User: What surface does this nanobody cover on its target, a glyoxalase from Actinomycetota?

Target: MPQITQLGRVMVPVRDQDEAIAFYTEKLGFSLAADVPFGEGERWVEVAPPGGGAAFALVPPRGDYQPGRMTGIALDSTDPRADHAELKQHGVDVDDELMGGDGTVPLMFFLRDHDANQLMLVQAQS

Starting nanobody: QVQLVESGGGLVQAGGSLRLSCAASGRTSSINRMGWFRQAPGKEREFVAVVRLRTGSTDYAHSVKGRFTISRDNAKNTVYLQMNSLKPEDTAVYYCAVLAFGRLSSAELYWGQGTQVTVSS

Structure prediction before any mutation:
């Protein structure tokens, strides 16, 4: 049996790590969890969601690993409708309409970070 | 949780060679990369070389490319820095460094004690 303990981090490709830190901390409320220079001009950068869970490692693009794709990451929220309005007010690229919320599918919408990486924001289940 | 022990520093004439070693112990399975930094008097600590454990890839500061070679022995969790064609400007305290993932998913940077390298003209 493997000794996996948790999902520790997911990689998110970004063109500029400083701009990415600003987006995730200022727009999405993440915290800067690591910013460690280790390489020529290279930094290991992590941002963490406020409720815990896996950190996002904000990594430079490499080869076919480029920003601008659907990440497959879903962020839980207690109020996606309020978040949608707040993110839109602050200039975040969000879908025009929310989906779901009909009792069988949770309320959700897609958003894109500053490099067009697509994330889903989804109503948390209690 | 990762301990690093450096060795191999010393005094050498310009054009000479030295080999530094850094042995890692403790929670070594969480190491992402191992490398070397250096700090000359009155200067900021600067990157020298890295080996990445996932890929085995290496990289070097421009000032040392072609003269320095980083290698590792995974069985002993040890990294080496072979320094050839040494110049007086290579004089510095050399630090082994390890980037490792902590128990709470945060990446952590660990440093050795440093070893003095002095290159006389």
């Amino acid at each position: 049996m493997p000794q996996i303990t948790q999902l520790g981090r997911v990689m998110v490709p970004v063109r500029d790590q400083d701009e990415a830190i600003a987006f995730y901390t200022e727009k999405l409320g993440f915290s800067l969890a690591a910013d460690v220079p280790f390489g020529e001009g290279e930094r290991w950068v992590e941002v963490a969601p406020p409720g815990g869970g896996a950190a996002f490692a904000l990594v430079p693009p490499r080869g076919d690993y480029q920003p601008g794709r659907m990440t497959g990451i879903a962020l839980d929220s207690t109020d996606p409708r309020a978040d949608h309005a707040e993110l839109k007010q602050h200039g975040v690229d969000v879908d025009d309409e929310l989906m779901g919320g009909d009792g069988t599918v949770p309320l959700m919408f897609f958003l894109r970070d500053h490099d067009a990486n697509q994330l889903m924001l989804v109503q948390a289940q209690s | 949780q990762v301990q690093l022990v450096e060795s191999g520093g010393g005094l050498v004439q310009a054009g000479g060679s030295l080999r530094l070693s850094c042995a890692a112990s403790g929670r070594t399975s969480s190491i992402n990369r191992m490398g070397w930094f250096r700090q000359a008097p009155g200067k900021e600590r600067e990157f020298v070389a890295v080996v990445r454990l996932r890929t085995g890839s290496t990289d070097y500061a421009h000032s040392v490319k072609g003269r320095f070679t980083i290698s590792r022995d995974n069985a002993k969790n040890t990294v080496y820095l072979q320094m050839n064609s040494l110049k007086p400007e290579d004089t510095a305290v050399y630090y082994c460094a390890v980037l490792a993932f902590g128990r709470l998913s945060s990446a952590e940077l660990y440093w050795g004690q440093g070893t003095q390298v002095t290159v006389s003209s």

Expert: It covers strands bearing the target's R9, V36, E42, W44 and E46, and a loop bearing F38. Numbering is sequential along each chain. All structures and outcomes here come from computation, not experiment.

User: In the binder's CDR3 loop, L99 and L109 touch target V36 and F38, and L99 also meets W44. True or false: L99->P with L109->F would boost predicted affinity.

Expert: False; predicted affinity drops sharply, and no reliable pose emerges. Proline may distort the loop, or phenylalanine may crowd the hydrophobic patch.

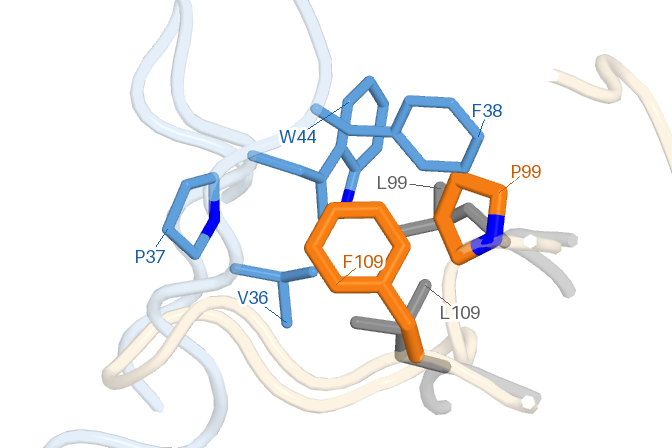
L99->P and L109->F overlaid on the earlier pose near target V36, F38 and W44, with old side chains gray, new ones orange and target residues blue. The close-ups each come from a single predicted structure, whose polar contacts are dashed; some don't hold up in repeat predictions, and the text doesn't count them.

User: Binder V50 in CDR2 touches target F38; in CDR3, F101 touches target R9 and W44, and L104 grazes Q6. Would V50->Y, F101->L and L104->P be expected to bind less well than the start?

Expert: No, better, so this becomes the best design so far. Y50 lies against target F38, G39 and E42 and hydrogen-bonds to E42, which loses its salt bridges to binder R33 and R52. L101 keeps target W44, P104 makes no lasting contact, and binder G102 gains a backbone hydrogen bond to target R9. Tyrosine's reach may help, though its effect is not isolated.

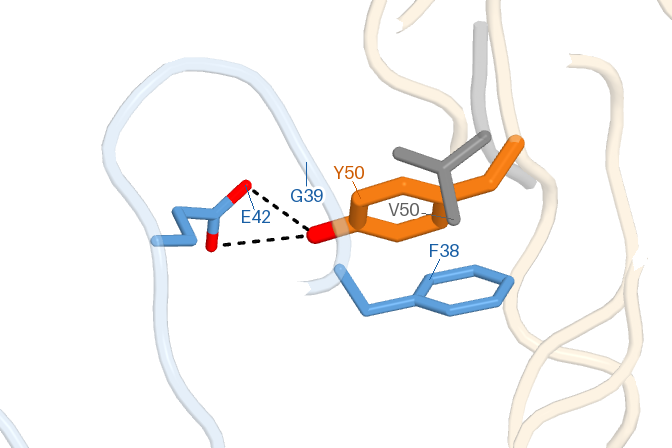
V50->Y beside target F38, G39 and E42.

User: Next come L101->N and G102->P, at those contacts with target W44 and R9. Does predicted binding match, exceed or fall short of the best design so far?

Expert: It falls far short, with no dependable pose. Polar asparagine may cover the tryptophan poorly, but either replacement could contribute.

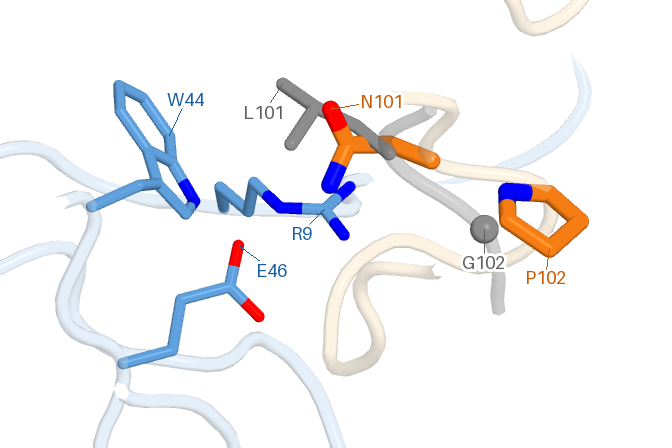
L101->N and G102->P overlaid on the earlier pose near target R9 and W44.

User: Binder L99 sits on the hydrophobic patch, and S105 in CDR3 touches target A55. Is predicted binding enhanced by L99->I with S105->N?

Expert: No, greatly diminished, and the binder's placement is uncertain. Isoleucine branches nearer the backbone and asparagine outsizes serine, so either may fit badly.

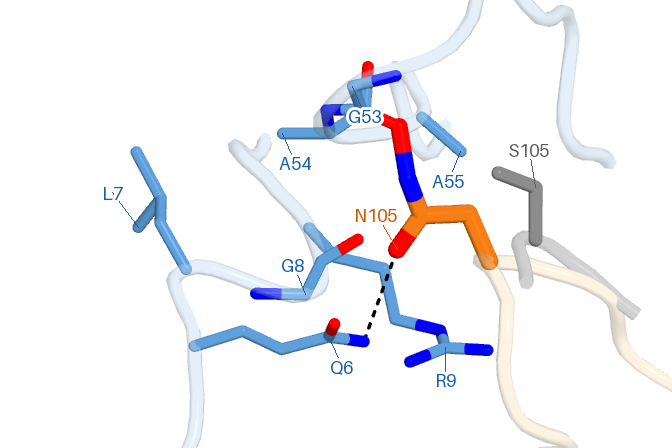
S105->N near target Q6, R9 and A55.

User: Binder R33 in CDR1 rests on target F38, and S105 on target A55. True or false: R33->Q with S105->V would raise predicted affinity.

Expert: False; it goes down. Both new residues keep those partners, so the contacts do not explain the loss.

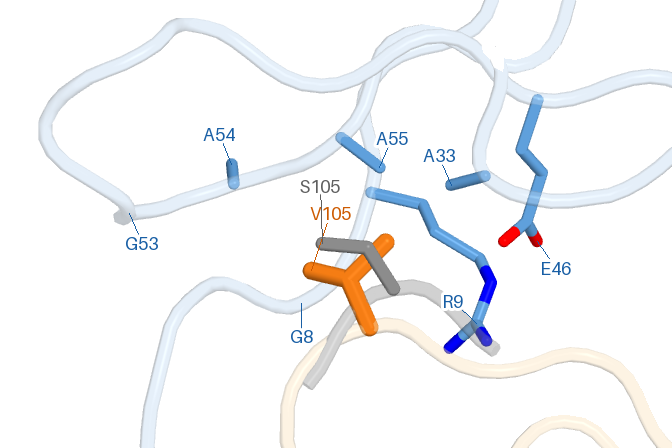
S105->V near target R9, E46 and A55.

User: Binder L99 and L101 share target W44, while R103 brushes target Q6. Would the L99->R, L101->G, R103->A variant bind less well?

Expert: Yes, it is predicted to bind far less well, and lacks a convincing pose. Exchanging two leucines for a charge and a glycine probably strips away hydrophobic cover.

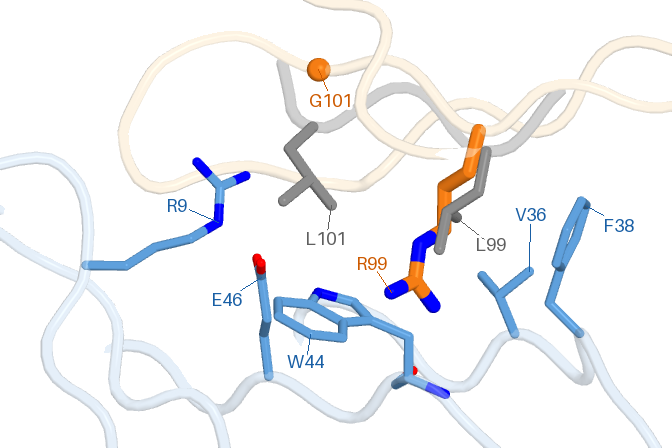
L99->R and L101->G overlaid on the earlier pose near target V36, F38 and W44.

User: Binder L53 in CDR2 has no stable contact, and S106 in CDR3 has a backbone hydrogen bond to target R9. Determine whether L53->W with S106->P retains, exceeds or falls short of current binding.

Expert: It exceeds it in the prediction, and both replacements carry forward. P106 meets target A33, binder A107 gains a backbone hydrogen bond to target E46, and W53 finds no steady partner. Proline may hold CDR3 in a suitable shape.

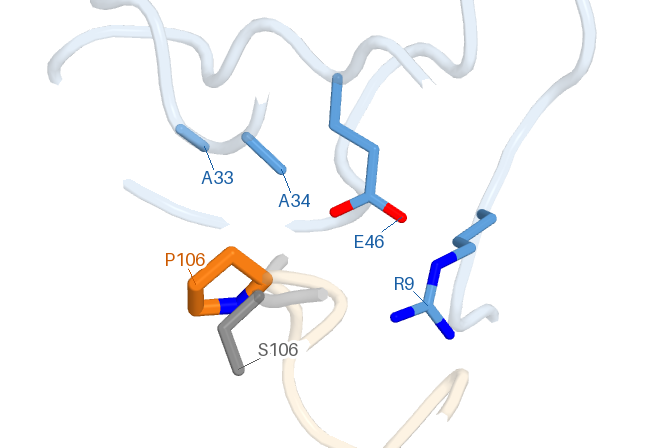
S106->P near target R9, A33 and E46.

User: Binder Y50 hydrogen-bonds to target E42 and, like L99, touches target F38. Is modelled binding enhanced by Y50->H with L99->I?

Expert: No, much diminished, without a trustworthy pose. Both variants containing I99 fare badly, suggesting that leucine's shape matters, though neither tests it alone.

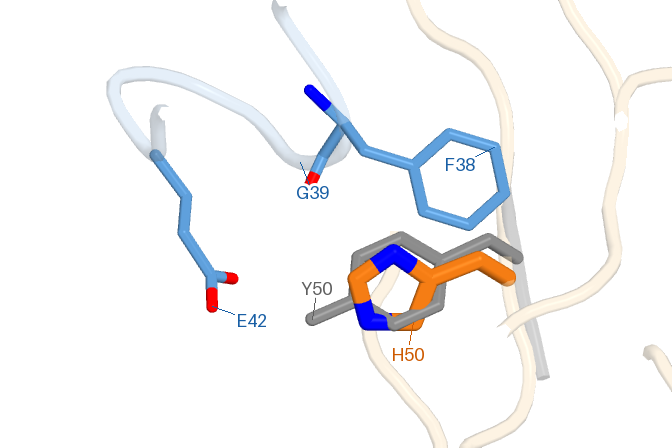
Y50->H beside target F38, G39 and E42.

User: Binder A97 in CDR3 touches target F38, and L101 contacts target R9 and W44. True or false: A97->P with L101->H would boost computed affinity.

Expert: False; it falls steeply, and no clear pose appears. Proline may disrupt the strand entering CDR3, while histidine may be too polar here.

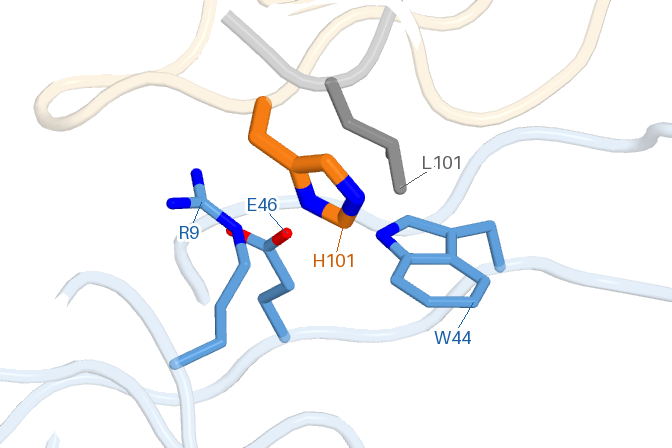
L101->H near target R9, W44 and E46.

User: Binder A97 adjoins target F38, and A107 has its backbone bond to target E46. Would A97->W with A107->H bind less well?

Expert: Yes, predicted binding is far weaker, with the pose unresolved. These alanine sites may lack room for rings.

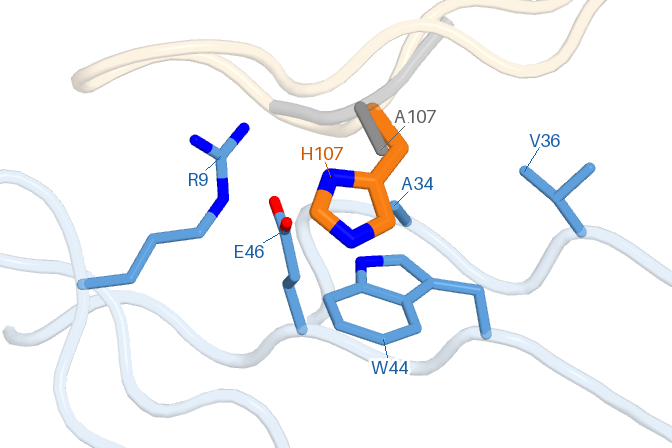
A107->H overlaid on the earlier pose near target V36, W44 and E46.

User: Binder G102 has a backbone bond to target R9, and R103 skims target Q6 and R9. Does G102->P with R103->P match, exceed or fall short of the best design so far?

Expert: It exceeds it in predicted binding, and both prolines stay. P102 keeps the backbone bond, and P103 settles against target Q6. A stiffer loop may lose less freedom on binding. This also casts suspicion on N101 in its earlier pairing with P102.

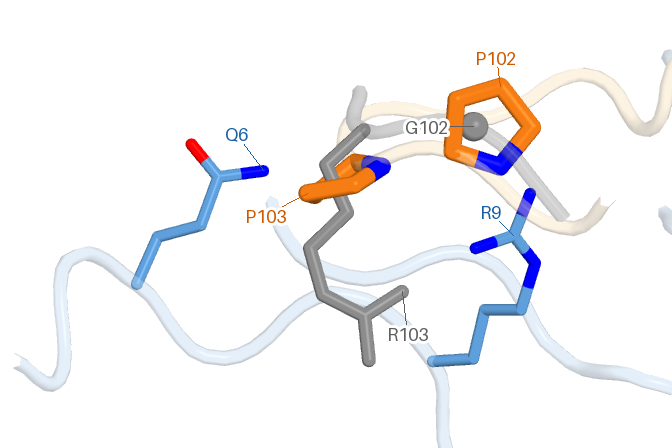
G102->P and R103->P beside target Q6 and R9.

User: Binder G35 in CDR1 grazes target F38, while S57 in CDR2 has no regular partner. Is predicted binding enhanced by G35->D with S57->D?

Expert: No, severely diminished, with no reliable placement. D35 may bury a charge beside the target's phenylalanine, and nearby target glutamates could repel added acids.

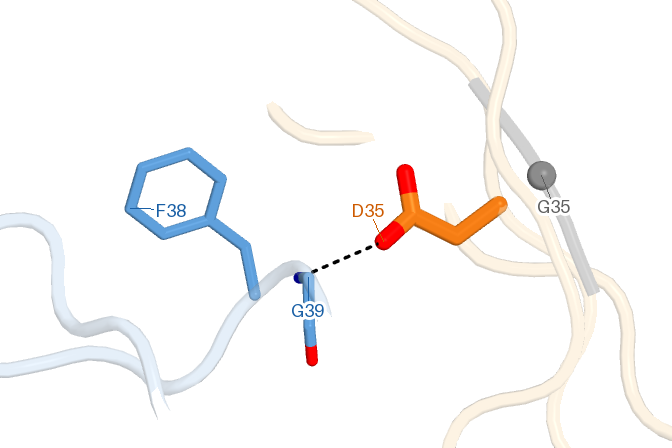
G35->D near target F38 and G39.

User: Binder L99 covers the hydrophobic patch, P104 brushes target Q6 and R9, and S105 now hydrogen-bonds to target E46. True or false: L99->R, P104->F and S105->F would lift predicted affinity.

Expert: False; it plunges, leaving no credible pose. Arginine probably suits the patch poorly, and F105 lacks serine's hydrogen-bonding hydroxyl.

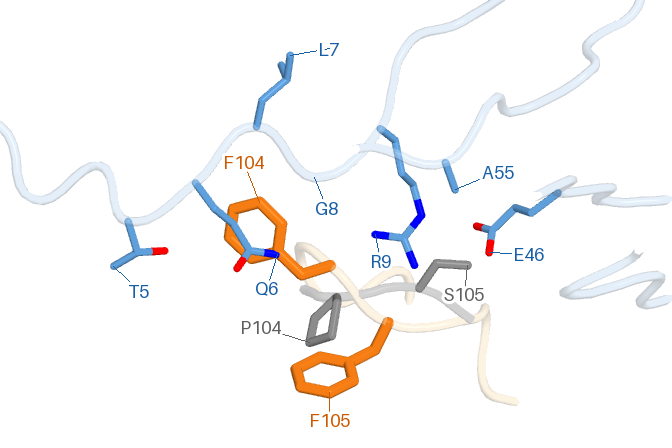
P104->F and S105->F overlaid on the earlier pose near target Q6, R9 and E46.

User: Binder Y50 and A97 both touch target F38, with Y50 also bonding to target E42. Would Y50->F with A97->N bind less well?

Expert: Yes, much less well by prediction, and the pose is uncertain. Losing tyrosine's hydroxyl or putting an amide against the target's ring could each be costly.

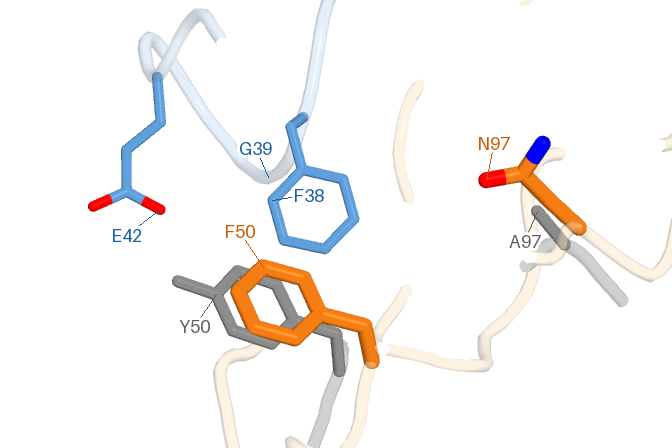
Y50->F and A97->N near target F38, G39 and E42.

User: Binder A97 meets target F38; L101 touches target W44 and has a backbone bond to R9. Determine whether A97->P with L101->F retains, exceeds or falls short of current binding.

Expert: It is predicted to fall far short. P97 still touches target F38, and F101 meets target R9 and W44. Binder P102 loses its bond to R9, and S105 trades its bond to target E46 for a backbone bond to R9, suggesting an unfavorable loop shift.

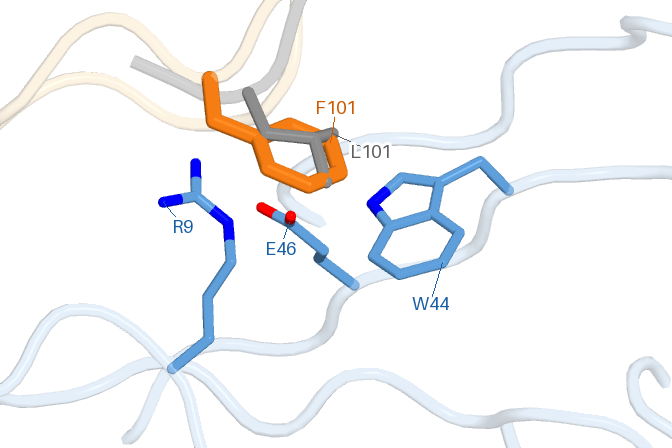
L101->F near target R9, W44 and E46.

User: Binder Y50 spans target F38, G39 and E42, and P102 bonds to target R9. Is computed binding enhanced by Y50->H with P102->Y?

Expert: No, greatly diminished. H50 keeps only target F38, Y102 scarcely reaches target R9, and binder L101 and S105 lose hydrogen bonds. Binder R33 and R52 regain salt bridges to target E42, apparently without compensating.

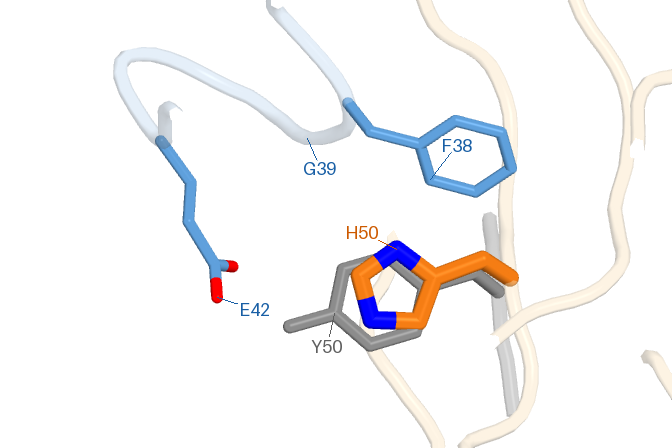
Y50->H beside target F38, G39 and E42.

User: Binder Y50 has those same contacts, and P104 lightly meets target Q6 and R9. True or false: Y50->V with P104->G would boost predicted affinity.

Expert: False; it goes down. V50 touches only target F38, G104 grazes target Q6, and polar contacts rearrange elsewhere. Valine's shorter reach and glycine's flexibility are both plausible causes.

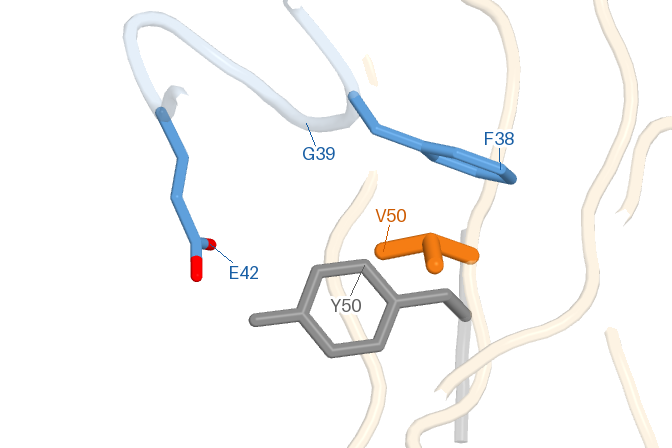
Y50->V beside target F38, G39 and E42.

User: Binder P104 skims target Q6 and R9, while L109 rests on target V36 and F38. Would P104->Q with L109->M bind less well?

Expert: Yes, predicted binding is weaker. Q104 hydrogen-bonds to target Q6, M109 keeps leucine's partners, and new backbone bonds appear, but binder S105 loses its bond to target E46. That loss, or greater flexibility, may outweigh the gains.

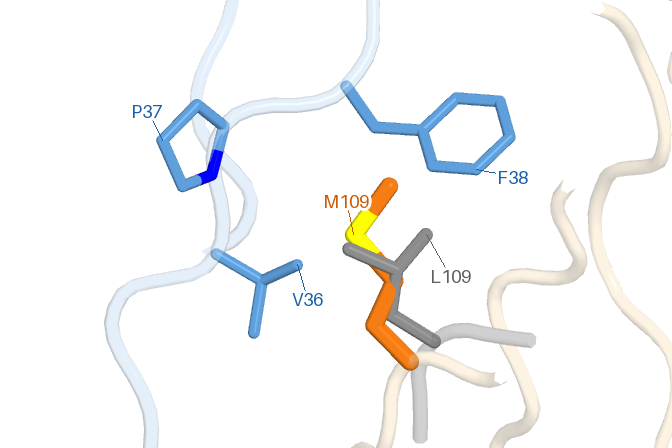
L109->M near target V36, P37 and F38.

User: Which design is best overall, and what does this target want?

Expert: The best carries V50->Y, L53->W, F101->L, G102->P, R103->P, L104->P and S106->P. It is predicted to bind far better than the start, with moderate confidence in its interface.

Final nanobody: QVQLVESGGGLVQAGGSLRLSCAASGRTSSINRMGWFRQAPGKEREFVAYVRWRTGSTDYAHSVKGRFTISRDNAKNTVYLQMNSLKPEDTAVYYCAVLALPPPSPAELYWGQGTQVTVSS

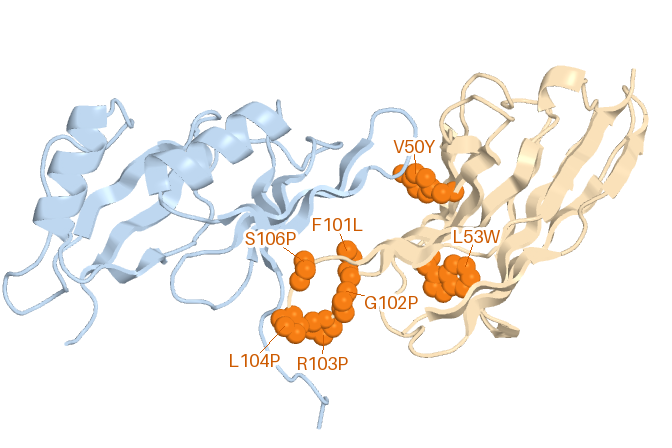
The final complex, with the target pale blue, the binder pale orange and changed side chains as orange spheres.

The predictions favor surrounding target F38 with binder R33, F37, Y50, a small A97, and leucines at 99 and 109. Those leucines also cover target V36, while binder L99 and L101 cover target W44. Tyrosine suits position 50, where it can also hydrogen-bond to target E42.

They also favor a proline-rich CDR3 that touches target Q6 and A33, makes backbone bonds to target R9, and engages target E46 through binder S105 and A107. They disfavor charge or altered shape at binder 99, polar residues at 101, proline or larger side chains at 97, and added acid near target F38. Because the replacements come in groups, each single-position preference remains an inference.